Researcher: The target is ribosomal protein S18-alanine N-acetyltransferase from a Clostridiaceae bacterium.

Its sequence: MIQKVQIRPATTRDLVSIVEIYLEVFEKKVGGVSIARDFQEAEAESPYALLYFVAEADFNVLGYISACQLTGVMDFYELGVRPEARKRGIGRLLMNKIINEACSRQIDLLMLEVAVTNSPAISLYEDFGFRVYGRRKHYYQDTGEDALLMRLDLDLETCLV

The starting binder, a 63-residue minibinder: RKRLSYAAQMQFINIVESFFIHLQDFKERVKDGDGDEEDNKKELRELKEKYTNEIDEFDRQQQ

The two are predicted to dock like this:
């Protein structure tokens, strides 16, 4: 394992890997259509932009992150890392990339939802300065779990330090 | 791109949805114990290559 992990924008050639990771990580019965639509909408001139980045090492996609920008706000959608590639800091690398991207786009606010039981993700987001601002009861239909609503306010010090 | 027709958009969505469905079916068959490990790895590789080629071909047709 001497290959360096690289973070780069996703292309349609990454879709097979992204769909595989999505199914592997989230175990959802649906999702292929929405991922395909995201890539179609990334090409459109609209008031929002869809962003996908992949983590790659040794010519393999190990994880991805997705977000949607609407004006000065970015909604983080998904962060998926292959089970066999976890605990290598890949999630942190992907988070760094999306935050740096938000800064370059002059985004004021990042927002996300996370299951209250997902302590590793919550800890990761808190490390980046995300703070809880709300909670939605029974947000996740398949598990009945609550979601924590978290936000990161971006400013010059946050983006340049 | 900006010039993707509705038909081309639907073609792309159908490719990705087809892959998702076939991948789900494959994972369920493996979970049920179908095939041995090496046969399953080969089938997965071939499935991924098939859809990678379809997406590449779709992209070439749009350019």
């Amino acid at each position: 394992m001497i290959q360096k992990v690289q973070i780069r924008p996703a292309t349609t050639r990454d879709l097979v890997s992204i769909v595989e990771i999505y199914l592997e990580v989230f175990e959802k019965k649906v999702g292929g259509v929405s991922i395909a639509r995201d890539f179609q909408e990334a090409e459109a001139e609209s008031p929002y932009a869809l962003l996908y980045f992949v983590a790659e090492a040794d010519f393999n996609v190990l994880g991805y992150i997705s977000a949607c920008q609407l004006t000065g706000v970015m909604d983080f959608y998904e962060l998926g890392v292959r089970p066999e590639a976890r605990k290598r800091g890949i999630g942190r690398l992907l988070m760094n990339k999306i935050i740096n991207e938000a800064c370059s786009r002059q985004i004021d606010l990042l927002m996300l939802e996370v299951a209250v039981t997902n302590s590793p993700a919550i800890s990761l987001y808190e490390d980046f300065g995300f703070r809880v601002y709300g909670r939605r009861k029974h947000y996740y239909q398949d598990t009945g779990e609550d979601a924590l609503l978290m936000r990161l306010d971006l400013d010059l010090e946050t983006c340049l330090v | 791109r900006k010039r993707l027709s509705y038909a081309a958009q639907m073609q792309f969505i159908n490719i990705v949805e087809s892959f998702f469905i076939h991948l789900q079916d494959f994972k369920e068959r493996v979970k049920d114990g179908d095939g041995d490990e090496e046969d399953n790895k080969k089938e997965l590789r071939e499935l991924k290559e098939k859809y990678t080629n379809e997406i590449d071909e779709f992209d070439r047709q749009q350019q």

Where is the site?

Modeller: It spans the target's helical residues from T12 to E24, the E27–G31 loop, and a helix running on to Q40. Two binder helices lie against it. All structures and outcomes here are computed predictions, with nothing measured in a laboratory.

Researcher: What does E28Q do in the binder's first helix?

Modeller: It is computed to be neutral. E28 only grazes target K29 and Q28 has no lasting contact, so this charge seems to matter little.

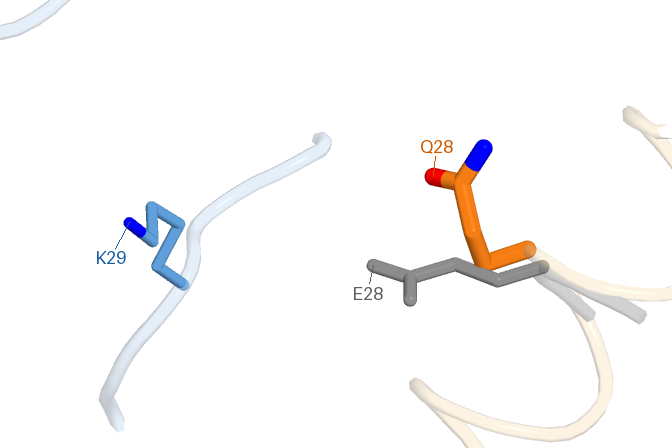
E28Q near target K29, with the old side chain gray, the new one orange and target residues blue. In every panel, a dashed line is a polar contact in that particular model; the text follows the consensus of the predictions, so the two can differ.

Researcher: And D36S?

Modeller: The prediction is essentially unchanged. Neither side chain at this loop position keeps contact with the target, and the starting binder remains the parent sequence.

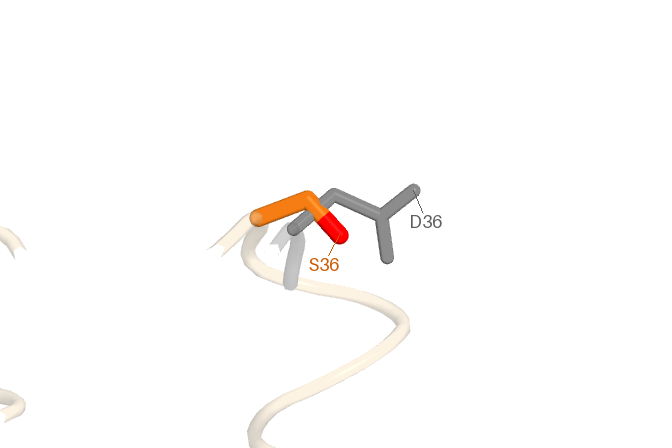
D36S, with no target residue close enough to draw.

Researcher: What about F12L, K27M and D36S together?

Modeller: That design is computed to be favorable and becomes the parent sequence. In the first helix, F12 lies against target T12, L15, A36 and Q40, while the smaller leucine keeps L15. Methionine, like the lysine before it, meets target L23, but brings no charge to that hydrophobic side chain. Since D36S is neutral alone, the gain probably comes from one or both of the others.

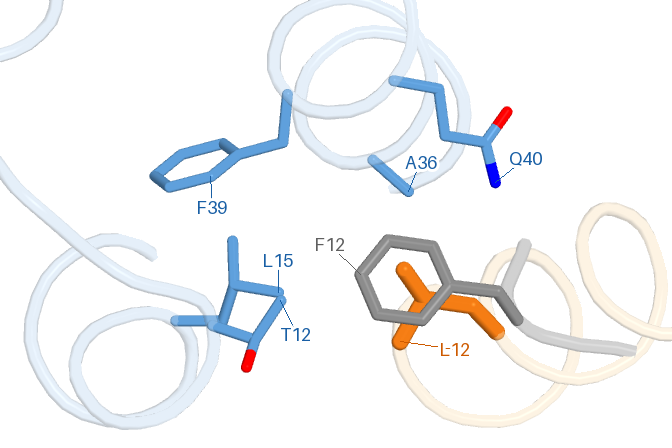
F12L with target T12, L15, A36, F39 and Q40.

Researcher: What happens with Q24W?

Modeller: This substitution is computed to be favorable, so it is carried forward. Glutamine, on the first helix, touches target L23 and K29, and tryptophan extends that to E27 and K28. Its broad ring probably suits the hydrocarbon stems of these charged loop residues.

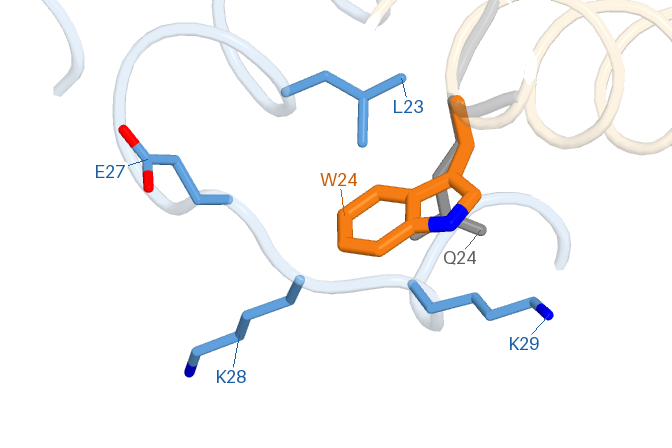
Q24W with target L23, E27, K28 and K29.

Researcher: How do R1S, R3K and F20V fare?

Modeller: Together they are computed to be unfavorable. Binder F20 nestles among target V19, Y22, L23 and K29 through G32, whereas valine reaches only G32 and V33. Near the binder's N-terminus, contact with target E43 passes from position 1 to position 3. Losing the ring is the likeliest cause, though it is not isolated.

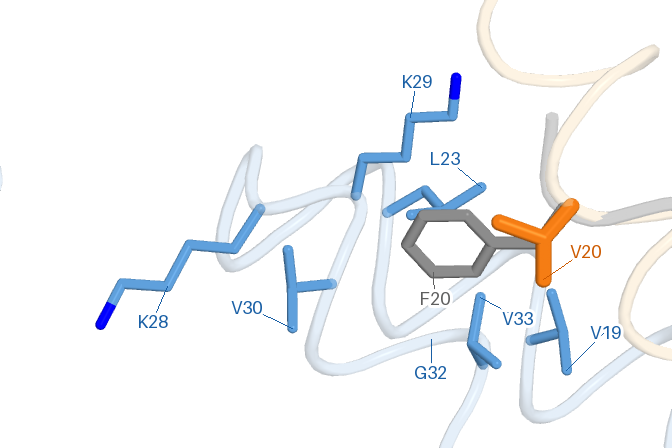
F20V with target V19, L23, K28, K29, V30, G32 and V33.

Researcher: And L23V with D56Y?

Modeller: The pair is computed to be strongly unfavorable. Shortening binder L23 keeps its contact with target L23 but loses E20. On the second helix, tyrosine rests against target R13, which aspartate only brushes, but removes a complementary charge. Either could be responsible.

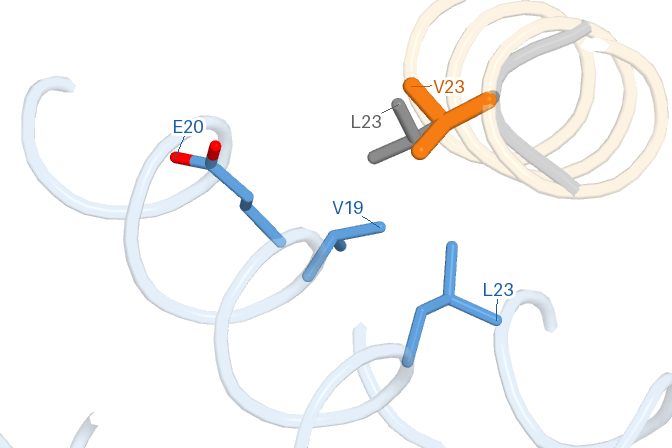
L23V with target V19, E20 and L23.

Researcher: What does E17D do alone?

Modeller: It is computed to be unfavorable. Binder E17 lies against target V33 and hydrogen-bonds to its backbone. Aspartate has the same charge but only skims target S34, suggesting that it is a carbon too short.

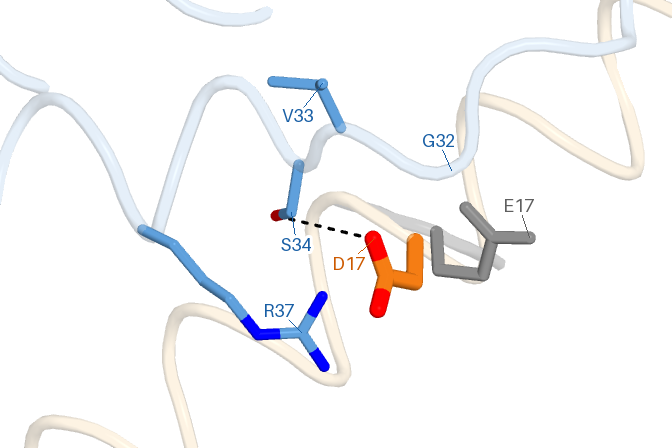
E17D with target G32, V33, S34 and R37.

Researcher: What about R1S, F20A and W24Q?

Modeller: An unfavorable effect is computed for this design. Serine lets go of target E43, alanine hardly reaches V19, L23 and G32, and glutamine only grazes L23, K28 and K29. Removing both rings probably leaves the target's loop poorly covered.

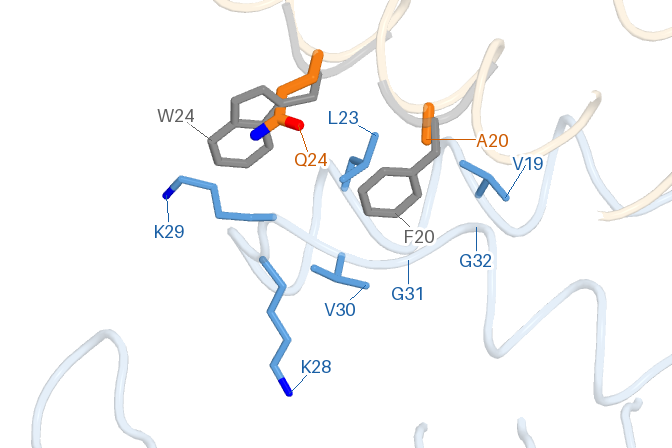
F20A and W24Q with target V19, L23 and K28 through G32.

Researcher: And L4M, E17D and M27Y?

Modeller: These too are computed to be unfavorable. Positions 4 and 27 keep their respective target partners, Q40 and L23, while aspartate again loses the hydrogen bond to target V33. E17D alone is a setback, so it may explain this result.

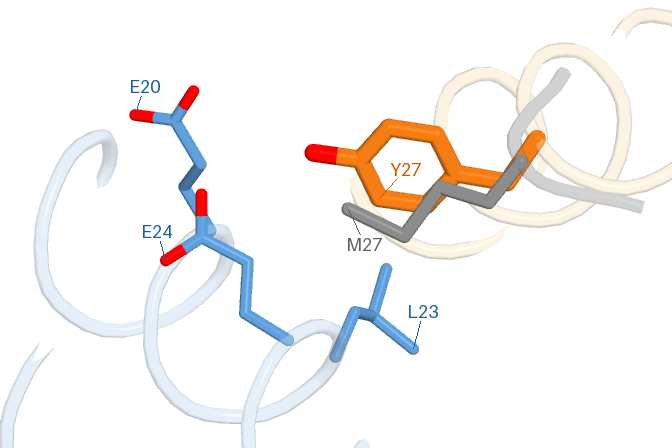
M27Y with target E20, L23 and E24.

Researcher: How about L4K, L23E and D56I?

Modeller: The computed effect is highly unfavorable, and the binder cannot be placed reliably. In the parent sequence, binder L23 sits against target E20 and L23. Glutamate there might be repelled by E20, but the contacts cannot settle the cause.

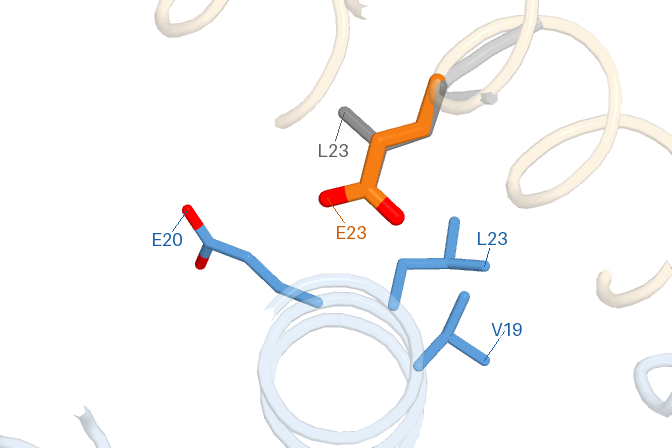
L23E overlaid on the parent sequence's pose, with target V19, E20 and L23.

Researcher: What of L4A, F19W and Y51L?

Modeller: That combination is computed to be very unfavorable, again with no dependable binding position. In the parent sequence, L4 meets target Q40, F19 covers target V16 and V19, and Y51 brushes target V16. Tryptophan may crowd those valines, though that is conjecture.

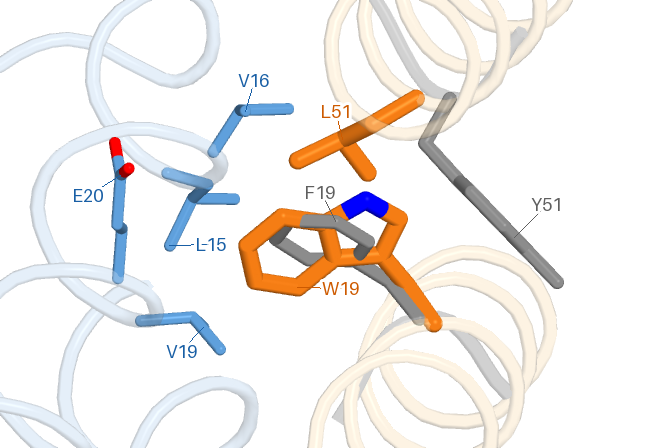
F19W and Y51L overlaid on the parent sequence's pose, with target L15, V16, V19 and E20.

Researcher: And E17M with W24E?

Modeller: They are computed to be markedly unfavorable. Methionine touches target G32 and V33 but cannot replace the hydrogen bond. Glutamate at 24 keeps only target L23, abandoning the loop and forming no salt bridge with its lysines. Both losses may contribute.

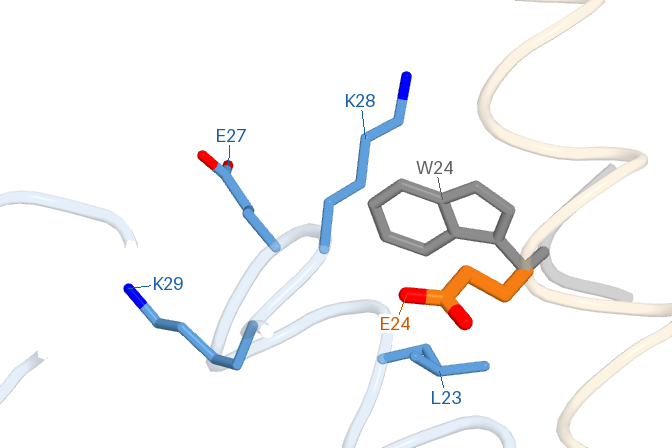
W24E with target L23, E27, K28 and K29.

Researcher: What do F20L and L23V do?

Modeller: Their joint effect is computed to be strongly unfavorable. Leucine retains target V19, L23, K29 and G32 but misses Y22, V30 and G31, and valine again loses target E20. Both stay hydrophobic, which suggests that size and shape also matter.

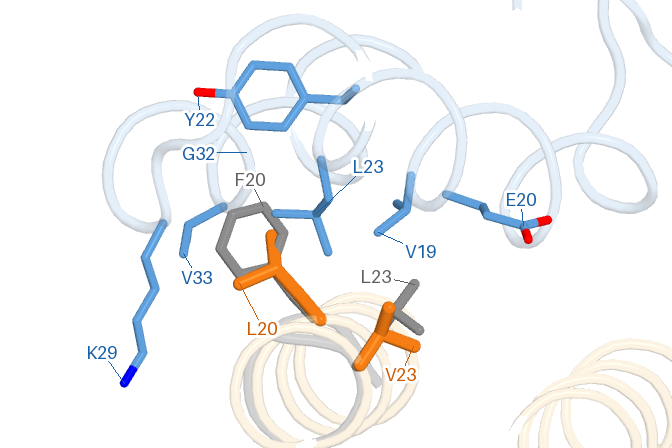
F20L and L23V with target V19, E20, Y22, L23, K29, G32 and V33.

Researcher: What about F20D and M27F?

Modeller: This design is computed to be heavily unfavorable. Aspartate hydrogen-bonds to the backbone of target G32 but gives up the ring's other contacts, while F27 still meets target L23. A charge in place of that hydrophobic cover is the likelier problem.

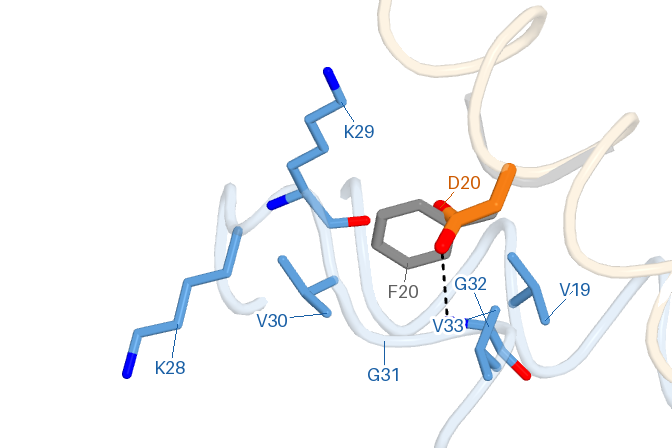
F20D with target V19 and K28 through V33.

Researcher: And Q61R?

Modeller: It is computed to be neutral and is not kept. Near the end of the second helix, neither glutamine nor arginine engages the target consistently.

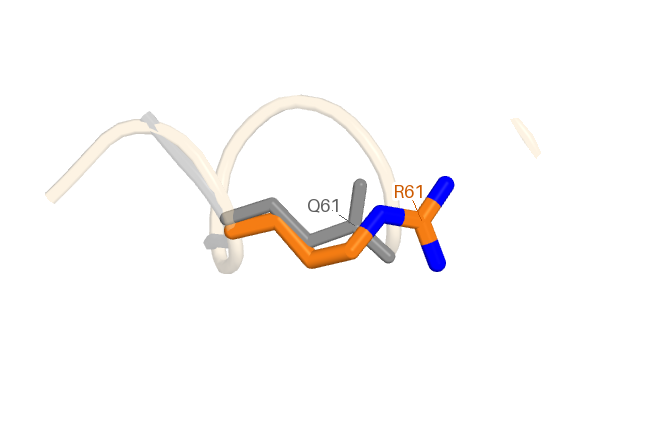
Q61R, with no target residue near enough to show.

Researcher: What does L12M do?

Modeller: This substitution is computed to be sharply unfavorable. Leucine contacts target L15 and Q40, while methionine keeps L15 and trades Q40 for T12. Binder L4 also loses target Q40, and binder I13 loses target A36. Branched leucine may seat the helix better, but these shifts do not fully explain so large an effect.

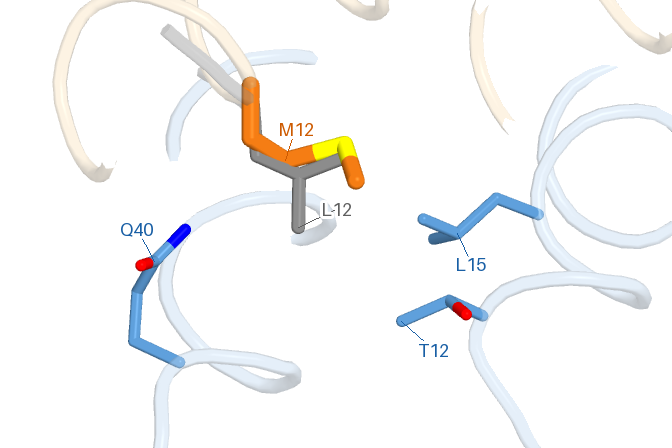
L12M with target T12, L15 and Q40.

Researcher: How do L44K and D59L fare?

Modeller: The pair is computed to be favorable and joins the parent sequence. Both lie on the second helix. L44 scarcely reaches target E20, whereas lysine forms salt bridges with target E20 and E24. D59 hydrogen-bonds to target T12, while leucine lies against both T12 and R13. Charge pairing, added packing or both could explain the gain.

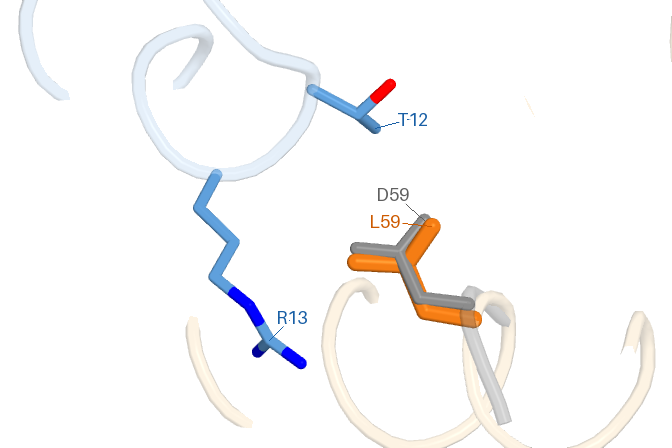
D59L with target T12 and R13.

Researcher: Which design is best overall?

Modeller: The one carrying F12L, Q24W, K27M, D36S, L44K and D59L. It is computed to be far more favorable than the start, with a confidently predicted interface.

Its sequence: RKRLSYAAQMQLINIVESFFIHLWDFMERVKDGDGSEEDNKKEKRELKEKYTNEIDEFLRQQQ

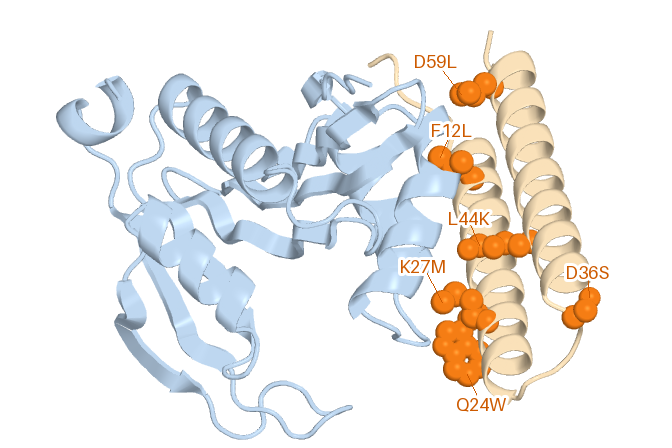
The final complex, with the target pale blue, the binder pale orange and side chains that differ from the start as orange spheres.

Researcher: So what does this target want from a binder?

Modeller: The predictions favor a hydrophobic first helix, with leucine at 12 against target L15, F19 over target V16 and V19, and L23 and M27 against target L23. They favor aromatic rings by the target's loop: phenylalanine at 20 reaching from V19 to G32, and tryptophan at 24 on K28 and K29. Position 17 does best with glutamate, long enough to hydrogen-bond to the backbone of target V33.

On the second helix, the favored design sets K44 and K48 against target E20, with K44 also reaching E24. Binder D56 pairs with target R13, and L59 covers target T12 and R13.

The predictions argue against methionine at 12, aspartate at 17, and smaller or acidic side chains at 20, 23 and 24, although most evidence at those last positions comes from combined substitutions. The changes tried at 28, 36 and 61, which have little or no target contact, make no appreciable predicted difference.